Researcher: The target is YncA, an L-amino acid N-acyltransferase from Lentisphaeria, or possibly one domain of it. Its sequence is: MLNTDGIVIRPATEAELPLLEELARRIWPDTYGKILTPGQIDYMIEMMYALPVVQKERAEGVAFELILDGEKPVGFLSYGPYKAEPPTMKLHKLYLDFGYHGRGIGSMALQHAIAAAKRAGCRFLRLNVNKNNAAALRAYQRNGFYQAEAVKVDIGGGYFMDDYVMEVKL

The starting design is a 70-residue minibinder: MDLDDLSPEDRAAYKKALEEELAYVQAALDEIPDPDSPAYKTYRRRKRELMRMRFRAIQYEPYGKNGYPQ

Backbone model:
């Protein structure tokens, strides 16, 4: 039996935005430690989760939400409109402490993002996932996502992202 | 400035300017021996700011086959 008892997903407050970097620094080594070097992990966390970066993205309309077990932050997600025809939502980030995996919480968060995309009038929800993150790929596929394309992006600093773009029709 | 409004040529020029300024700031850091000095800390902070600006500019590449990093 999957168990989401006590799990709440809600918008992060302005004061809570620094928690996103803290969560990423806790979760990313478990997610990416066998895929990316420590140098690339540190680089990407700085580039994506430094407070000025998160504040600017939020001001531009990206939703940042906490996944909570009671009052304890155990993960987060972010999503926002993506310039595309037909209208499309982008799931930018979805991360969950590894002690909380296997309970259906990741799927709960995906369905939460799908519902938000539908309310916004989007016809697709898209995301990028590292091609070597097999657990995440399986989770997205179980939630109806299919691989739309493969991309390799030069992200500066001598680093690359080697991803599948995954998509679900809404 | 909204990076989505830049032409491909203007975006490329912006990214090139950021790389040039990063090289200048790195050269300055390499010449400062004490990492606790106010000068070193100032350049390090500027370097981090420029790196974030570059990363954001990469993420605003034209819509198409490339997705954004997660």
């Amino acid at each position: 039996m999957l168990n989401t008892d006590g799990i709440v997903i809600r918008p992060a407050t302005e004061a809570e935005l620094p928690l996103l970097e803290e969560l990423a620094r806790r979760i990313w080594p478990d997610t990416y430690g066998k895929i990316l070097t420590p140098g690339q992990i540190d680089y990407m966390i700085e580039m994506m989760y430094a407070l000025p970066v998160v504040q600017k993205e939020r001001a531009e309309g990206v939703a940042f939400e906490l996944i909570l077990d009671g009052e304890k932050p155990v993960g987060f997600l972010s999503y926002g409109p993506y310039k595309a025809e037909p209208p499309t939502m982008k799931l930018h980030k979805l991360y969950l402490d590894f002690g909380y995996h296997g309970r259906g919480i990741g799927s709960m968060a995906l369905q939460h993002a799908i519902a938000a995309a539908k309310r916004a009038g989007c016809r697709f929800l898209r995301l990028n996932v590292n091609k070597n993150n097999a657990a995440a790929l399986r989770a997205y596929q179980r939630n109806g996502f299919y691989q739309a394309e493969a991309v390799k992006v030069d992200i500066g600093g001598g680093y690359f992202m080697d991803d599948y773009v995954m998509e679900v029709k809404l | 400035m909204d990076l989505d409004d830049l032409s491909p040529e203007d975006r490329a020029a912006y990214k090139k300017a950021l790389e040039e300024e990063l090289a200048y700031v790195q050269a300055a850091l390499d010449e400062i021996p004490d990492p606790d000095s106010p000068a070193y800390k100032t350049y390090r902070r500027r370097k981090r700011e420029l790196m974030r600006m570059r990363f954001r500019a990469i993420q605003y590449e034209p819509y198409g086959k490339n997705g954004y990093p997660q």

Where do they meet?

Modeller: The site centres on a hydrophobic patch formed by target Tyr43, Met47, Met48 and Ile155, bordered by the acidic Glu46 and Glu60. The binder's second helix covers the patch with Met51, Phe55 and Ile58, while its Arg52 and Arg56 pair with the two acids. All structures and outcomes here are computed, and none has been measured. Each variant builds on the current lead, the best design so far.

Researcher: Binder Arg54 rests against target Gly156. Does R54Y strengthen binding?

Modeller: No, predicted binding gets much weaker, and the binder has no reliable placement. Glycine leaves the target's backbone exposed, and a rigid ring may fit there less easily than a flexible arginine.

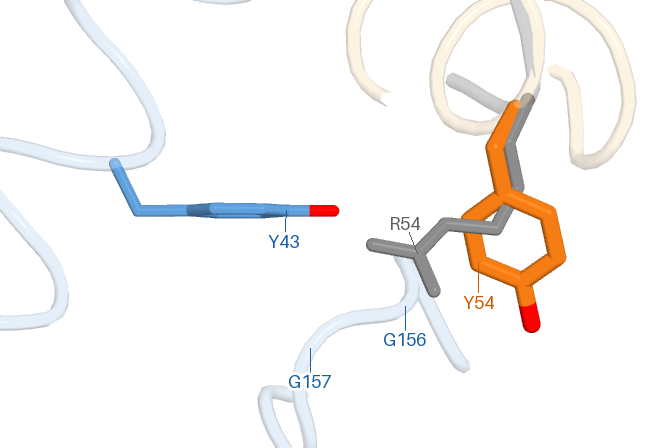
R54Y overlaid on the earlier pose near target Tyr43, Gly156 and Gly157, with the old side chain gray, the new one orange and target residues blue. Here and below, any dashes link polar atoms that lie close in one sampled model; the text goes by what most predictions agree on, which may be fewer bonds.

Researcher: In the binder's C-terminal loop, Lys65 grazes target Glu149 and Gly67 has no steady partner. Is K65N+G67Q a poorer binder than the current lead?

Modeller: Yes, it is predicted to be far poorer, with no dependable pose. Losing glycine may restrict how the loop bends, but either substitution could be responsible.

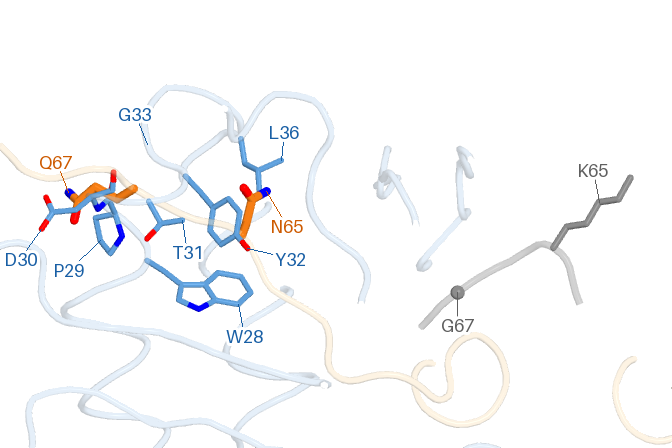
K65N+G67Q overlaid on the earlier pose near target Trp28, Tyr32 and Leu36.

Researcher: Binder Tyr63 lies against target Tyr82. Is Y63L+G67A, which also replaces that loop glycine, predicted to be an improvement?

Modeller: No, a step backward. Its placement is uncertain, so contacts cannot explain the loss.

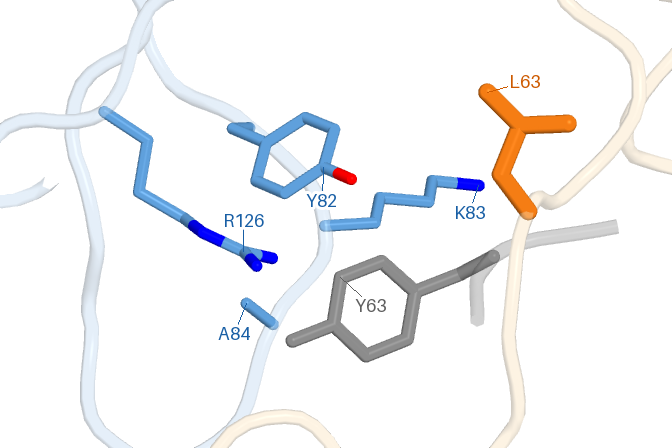
Y63L overlaid on the earlier pose near target Tyr82, Lys83 and Arg126.

Researcher: Binder Phe55 sits among target Tyr43, Met47, Met48 and Ile155. What would you anticipate from F55R?

Modeller: A steep decline in predicted binding, with no convincing pose. Arginine probably puts a charge into a greasy patch that offers nothing to compensate for stripping away its water.

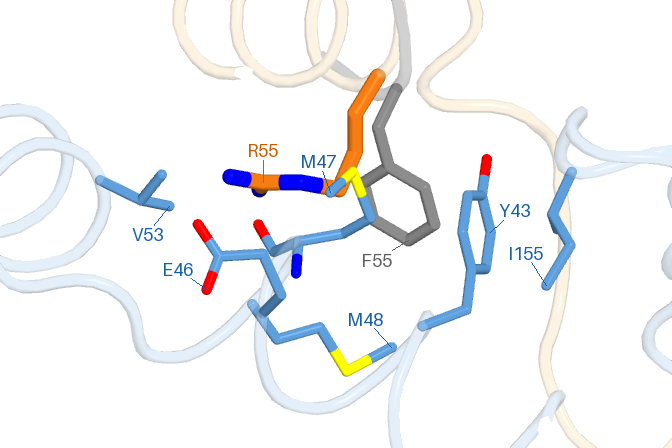
F55R overlaid on the earlier pose among target Tyr43, Met47, Met48 and Ile155.

Researcher: Near the binder's N-terminus, Asp4 touches target Lys83. Does D4I strengthen binding?

Modeller: No, predicted binding stays about the same, so the substitution is not kept. The binder shifts, and its Ile4 only brushes target Pro81 and Lys83. This contact seems to contribute little.

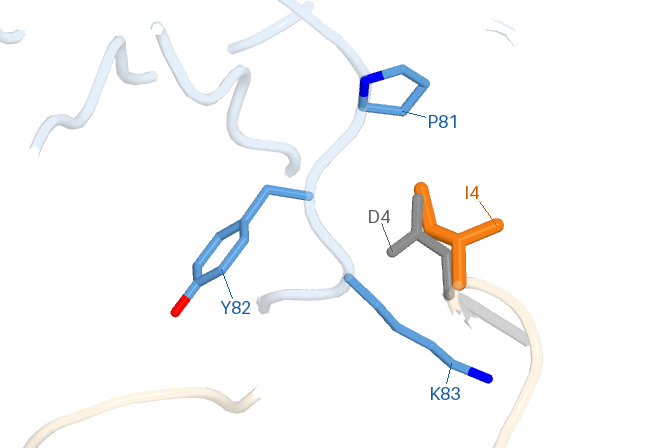
D4I near target Pro81, Tyr82 and Lys83, with the old binder overlaid on the new pose.

Researcher: Binder Lys65 has only its light contact with target Glu149, and the terminal Gln70 has no consistent partner. Is K65P+Q70P a poorer binder?

Modeller: Yes, it is predicted to be poorer, and no clear pose emerges. Proline restricts the backbone and lacks an amide hydrogen, so either substitution might disturb the loop.

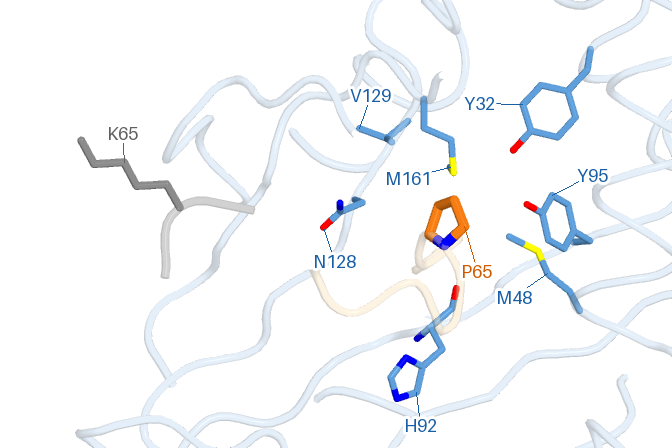
K65P overlaid on the earlier pose near target His92, Tyr95 and Asn128.

Researcher: Y63L+Q70P replaces the binder tyrosine on target Tyr82 along with that free terminal glutamine. Is it predicted to be an improvement?

Modeller: No, roughly equal, and the starting design remains the current lead. In a shifted pose, binder Leu63 skims target residues including His92, Tyr95 and Asn128, while Pro70 grazes target Arg142. Since this pair is tolerated, G67A and K65P may explain the earlier losses, though effects need not add up simply.

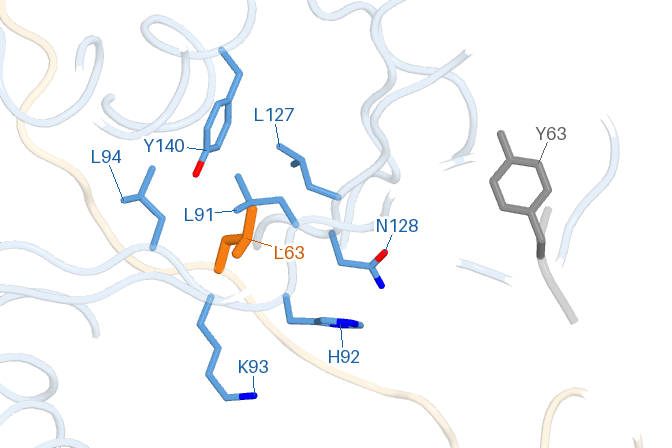
Y63L near target His92, Lys93 and Asn128, with the old binder overlaid on the new pose.

Researcher: Gln59, on the binder's second helix, makes no lasting target contact. What would you expect from Q59M?

Modeller: An improvement in predicted binding, making this the current lead. Met59 reaches target Val153 and Ile155, and its flexible, nonpolar chain plausibly extends the hydrophobic interface. As the pose shifts, binder Tyr63 also meets target Val153, and binder Lys65 and Asn66 engage target Glu60. Binder Asp4 and Arg54 lose their packing.

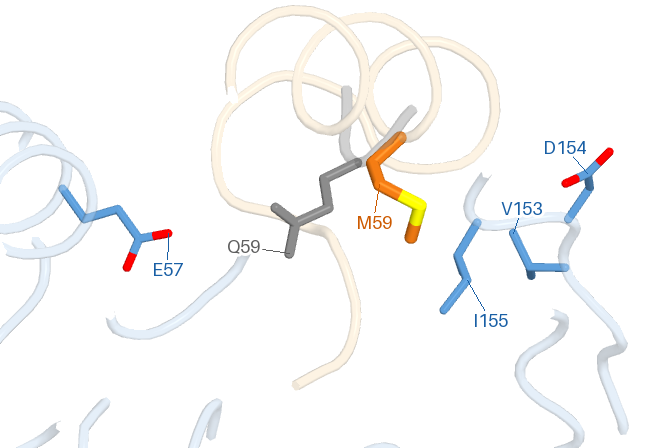
Q59M beside target Val153, Asp154 and Ile155.

Researcher: Next door, binder Ile58 leans on target Ile155. Does I58T strengthen binding?

Modeller: No, modelled binding gets weaker. Thr58 merely brushes target Asp154. Threonine is branched like isoleucine but smaller and polar, so it probably covers the patch's edge less well.

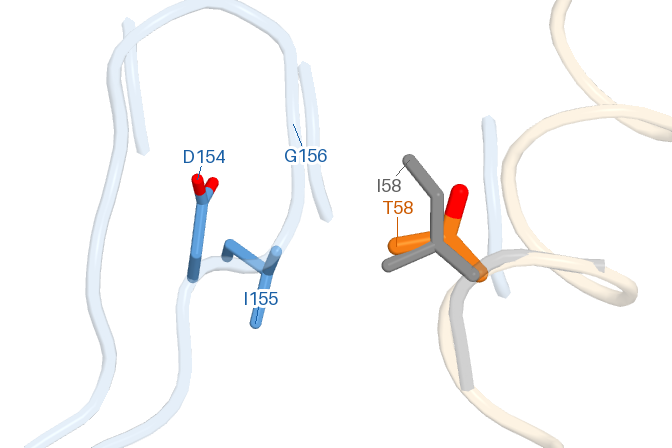
I58T beside target Asp154, Ile155 and Gly156.

Researcher: Binder Arg54 now only grazes target Tyr43 and Gly157. Is R54F a poorer binder than the current lead?

Modeller: Yes, far poorer in the prediction, with no trustworthy pose. Both aromatic replacements fare badly, suggesting that arginine's charge or flexibility matters in a way its sparse contacts do not show.

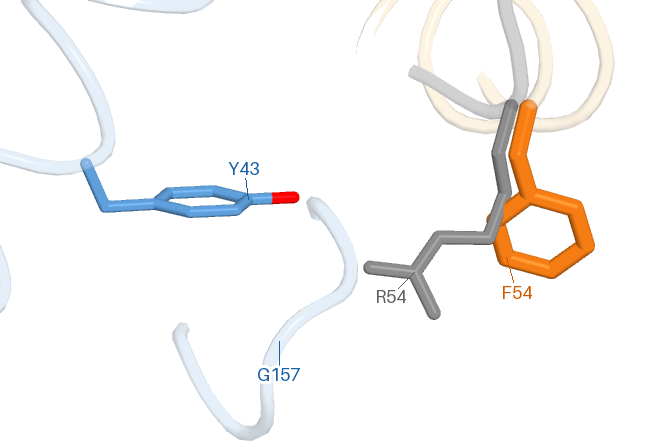
R54F overlaid on the earlier pose near target Tyr43 and Gly157.

Researcher: Glu49 on the binder's second helix has no steady partner, while Pro69 in its loop rests on target Asn128 and Met161. Is E49F+P69G predicted to be an improvement?

Modeller: Yes, a large one, and both substitutions join Q59M in the current lead. Phe49 has no steady partner either, and Gly69 lightly touches target Met48, His92 and Asn128. However, binder Tyr68 gains packing against target Asn128, Val153 and Ile155, even as contacts with target Tyr43 and Tyr95 are lost elsewhere. Glycine may let the loop settle differently, but neither substitution can be credited alone.

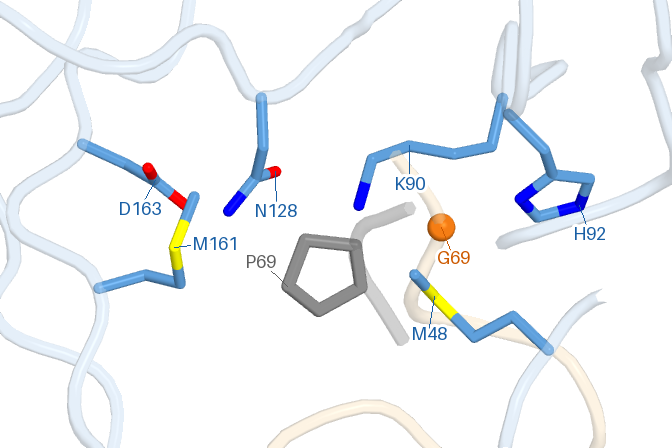
P69G near target Met48, His92, Asn128 and Met161.

Researcher: Binder Lys65 now lies against target Glu60. What would you anticipate from K65P alone?

Modeller: A sharp decline in predicted binding. Pro65 finds no partner, the pose moves, and binder Asn66 and Gly67 lose their backbone hydrogen bonds to target His92 and Lys90. Proline probably prevents the loop shape those bonds require.

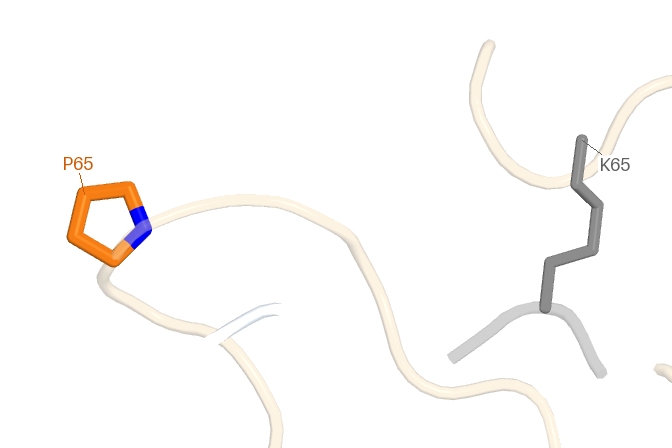
K65P with the old binder overlaid on the new pose and no target residue near enough to draw.

Researcher: Binder Phe55 now contacts target Met47, Met48 and Ile155. Does F55Y strengthen binding?

Modeller: No, predicted binding gets much weaker, and the pose becomes uncertain. Tyrosine adds only a hydroxyl, but burying that group without a hydrogen-bond partner is likely to be costly.

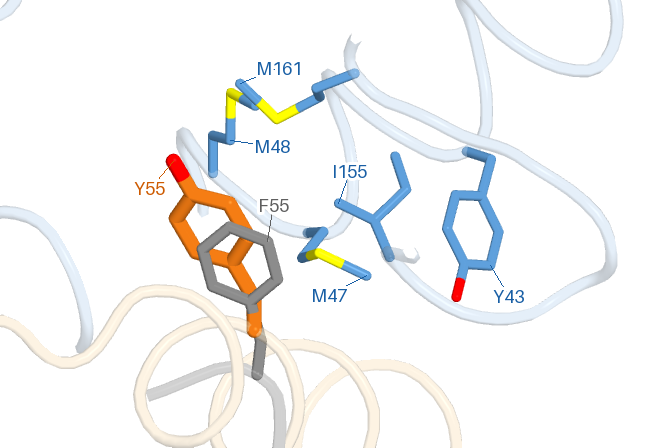
F55Y among target Met47, Met48, Ile155 and Met161.

Researcher: Binder Asn66 hydrogen-bonds to target Glu60, touches Val62 and makes a backbone hydrogen bond to His92. Is N66G a poorer binder?

Modeller: Yes, it is predicted to be much poorer. In a shifted pose, Gly66 makes a backbone hydrogen bond to target Lys93 instead. Binder Gly67 loses its bond to target Lys90, and binder Tyr68 leaves target Asn128 and Val153. The asparagine appears to anchor its neighbours as well as itself.

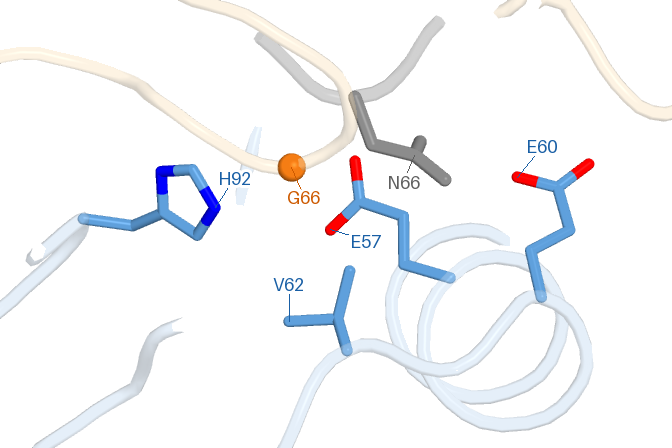
N66G near target Glu60, Val62 and His92.

Researcher: Binder Ile58 now just skims target Asp154 and Gly156. Is I58V predicted to be an improvement?

Modeller: No, a step backward. Val58 grazes target Val153 and Asp154, while binder Tyr68 trades target Val153 and Ile155 for Met48. Valine and threonine both fall short, which suggests that size matters here, beyond simply being nonpolar.

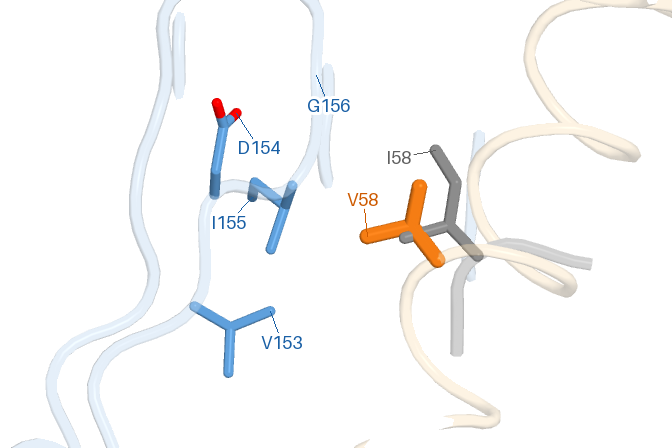
I58V beside target Val153, Asp154 and Ile155.

Researcher: Binder Tyr63 contacts target Tyr82 and Val153, and binder Lys65 still meets target Glu60. What would you expect from Y63L+K65P?

Modeller: A large decline in modelled binding. The pose shifts, Leu63 scarcely reaches target Tyr82 and Lys90, and Pro65 has no steady contact. Binder Asn66 also loses its hold on target Glu60 and Val62. K65P alone is very damaging in this same lead, so it could account for the result.

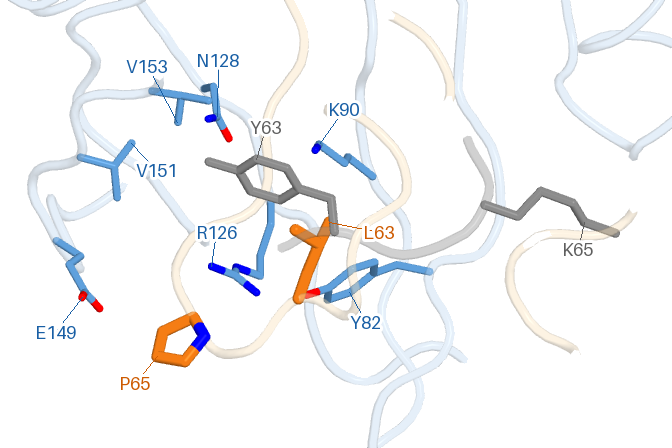
Y63L+K65P near target Tyr82, Lys90 and Val153.

Researcher: Binder Arg52 forms a salt bridge with target Glu46 and lies along Met47, Ala50 and Val53. Does R52N strengthen binding?

Modeller: Yes, it strengthens predicted binding and is carried into the current lead. Asn52 hydrogen-bonds to the backbone of target Met47 and still touches Val53. In the shifted pose, binder Arg44 pairs with target Glu46, and binder Arg48 with target Glu21. The shorter side chain may let the helix reseat so that these arginines take over. That apparently outweighs bringing Arg44 near the like-charged target Arg25 and losing some contacts, including binder Asn66's bond to target Glu60.

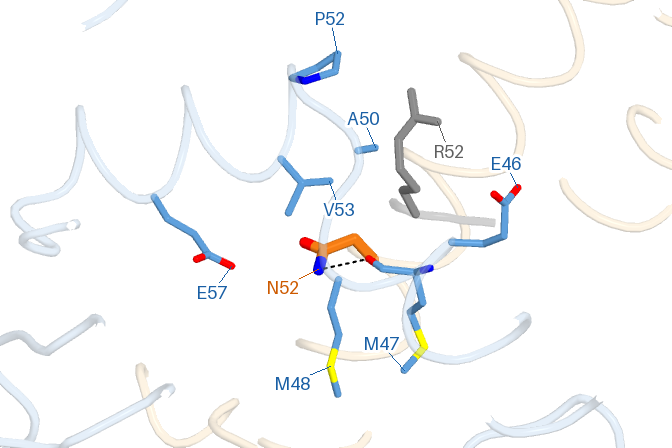
R52N beside target Glu46, Met47, Ala50 and Val53.

Researcher: Binder Phe55 now nestles among target Met47, Met48, Ile155 and Met161. Is F55W a poorer binder?

Modeller: Yes, far poorer by prediction. Trp55 touches the same residues, and salt bridges even appear elsewhere, though binder Pro62 leaves target Val151. The contacts do not readily explain so large a loss, but the bigger ring may fit the hollow badly.

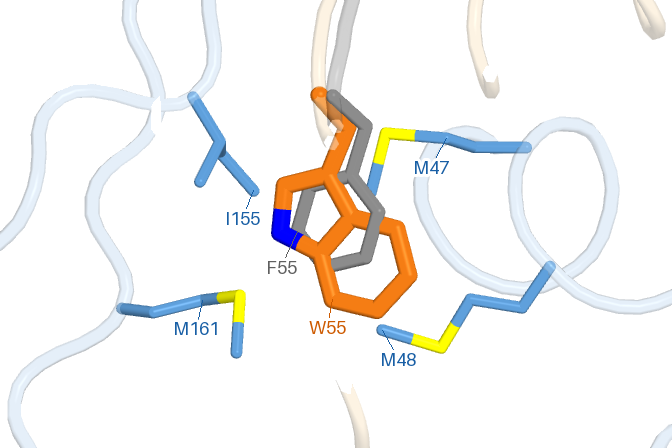
F55W among target Met47, Met48, Ile155 and Met161.

Researcher: With binder Phe55 in those same surroundings, is F55Y predicted to improve on this lead?

Modeller: No, it is a large step backward here too. Tyr55 retains target Met47, Met48 and Met161 but loses Ile155, and binder Gln70 comes off target Met48. Taken with arginine and tryptophan, this suggests that the site prefers phenylalanine's size and wholly nonpolar ring.

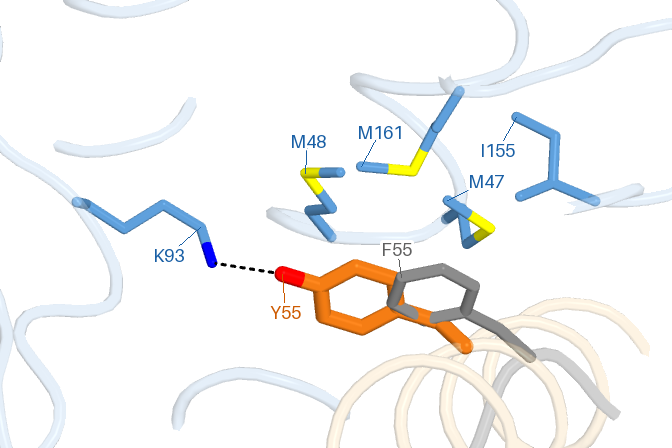
F55Y near target Met47, Met48, Lys93, Ile155 and Met161.

Researcher: Which design comes out best overall?

Modeller: The one carrying E49F+R52N+Q59M+P69G. It is predicted to bind far better than the starting design, and its interface is modelled with confidence. Its sequence is: MDLDDLSPEDRAAYKKALEEELAYVQAALDEIPDPDSPAYKTYRRRKRFLMNMRFRAIMYEPYGKNGYGQ

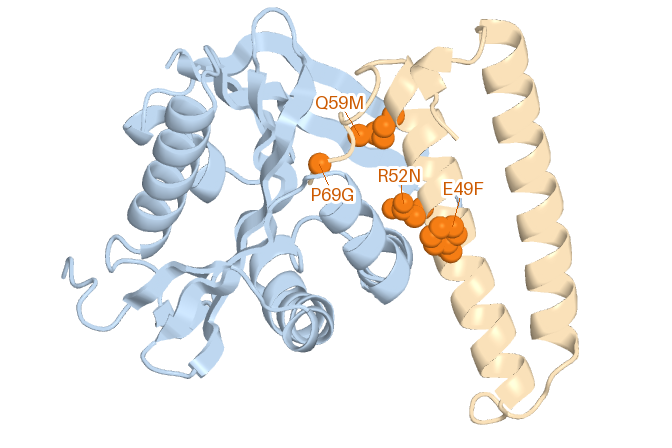
The whole final complex, with the target pale blue, the binder pale orange and the side chains that differ from the start as orange spheres.

Researcher: What does this target want from a binder?

Modeller: The predictions favor a helix with a closely fitted nonpolar face. Binder Phe55 is central, against target Met47, Met48, Ile155 and Met161. Around it, binder Met51 covers target Tyr43 and Met47, a full-sized isoleucine at 58 meets target Ile155, and methionine at 59 reaches target Val153. Binder Phe49 ends up against target Pro52 and Lys56, though its own contribution is unresolved.

At the rim, they favor a short hydrogen-bonding asparagine at binder position 52, with binder Arg44, Arg48 and Arg56 pairing with the target acids Glu21, Glu46 and Glu60. Binder Arg54, which bonds to the backbone of target Ile155, is worth keeping too. The loop seems to need its Asn66 anchor and freedom to bend, so that binder Gly67, Gly69 and Gln70 can make backbone hydrogen bonds to target Lys90, Asn128 and His92 respectively.

They disfavor aromatic rings at binder position 54, charge, a hydroxyl or extra bulk at 55, smaller side chains at 58, proline at 65 and glycine at 66.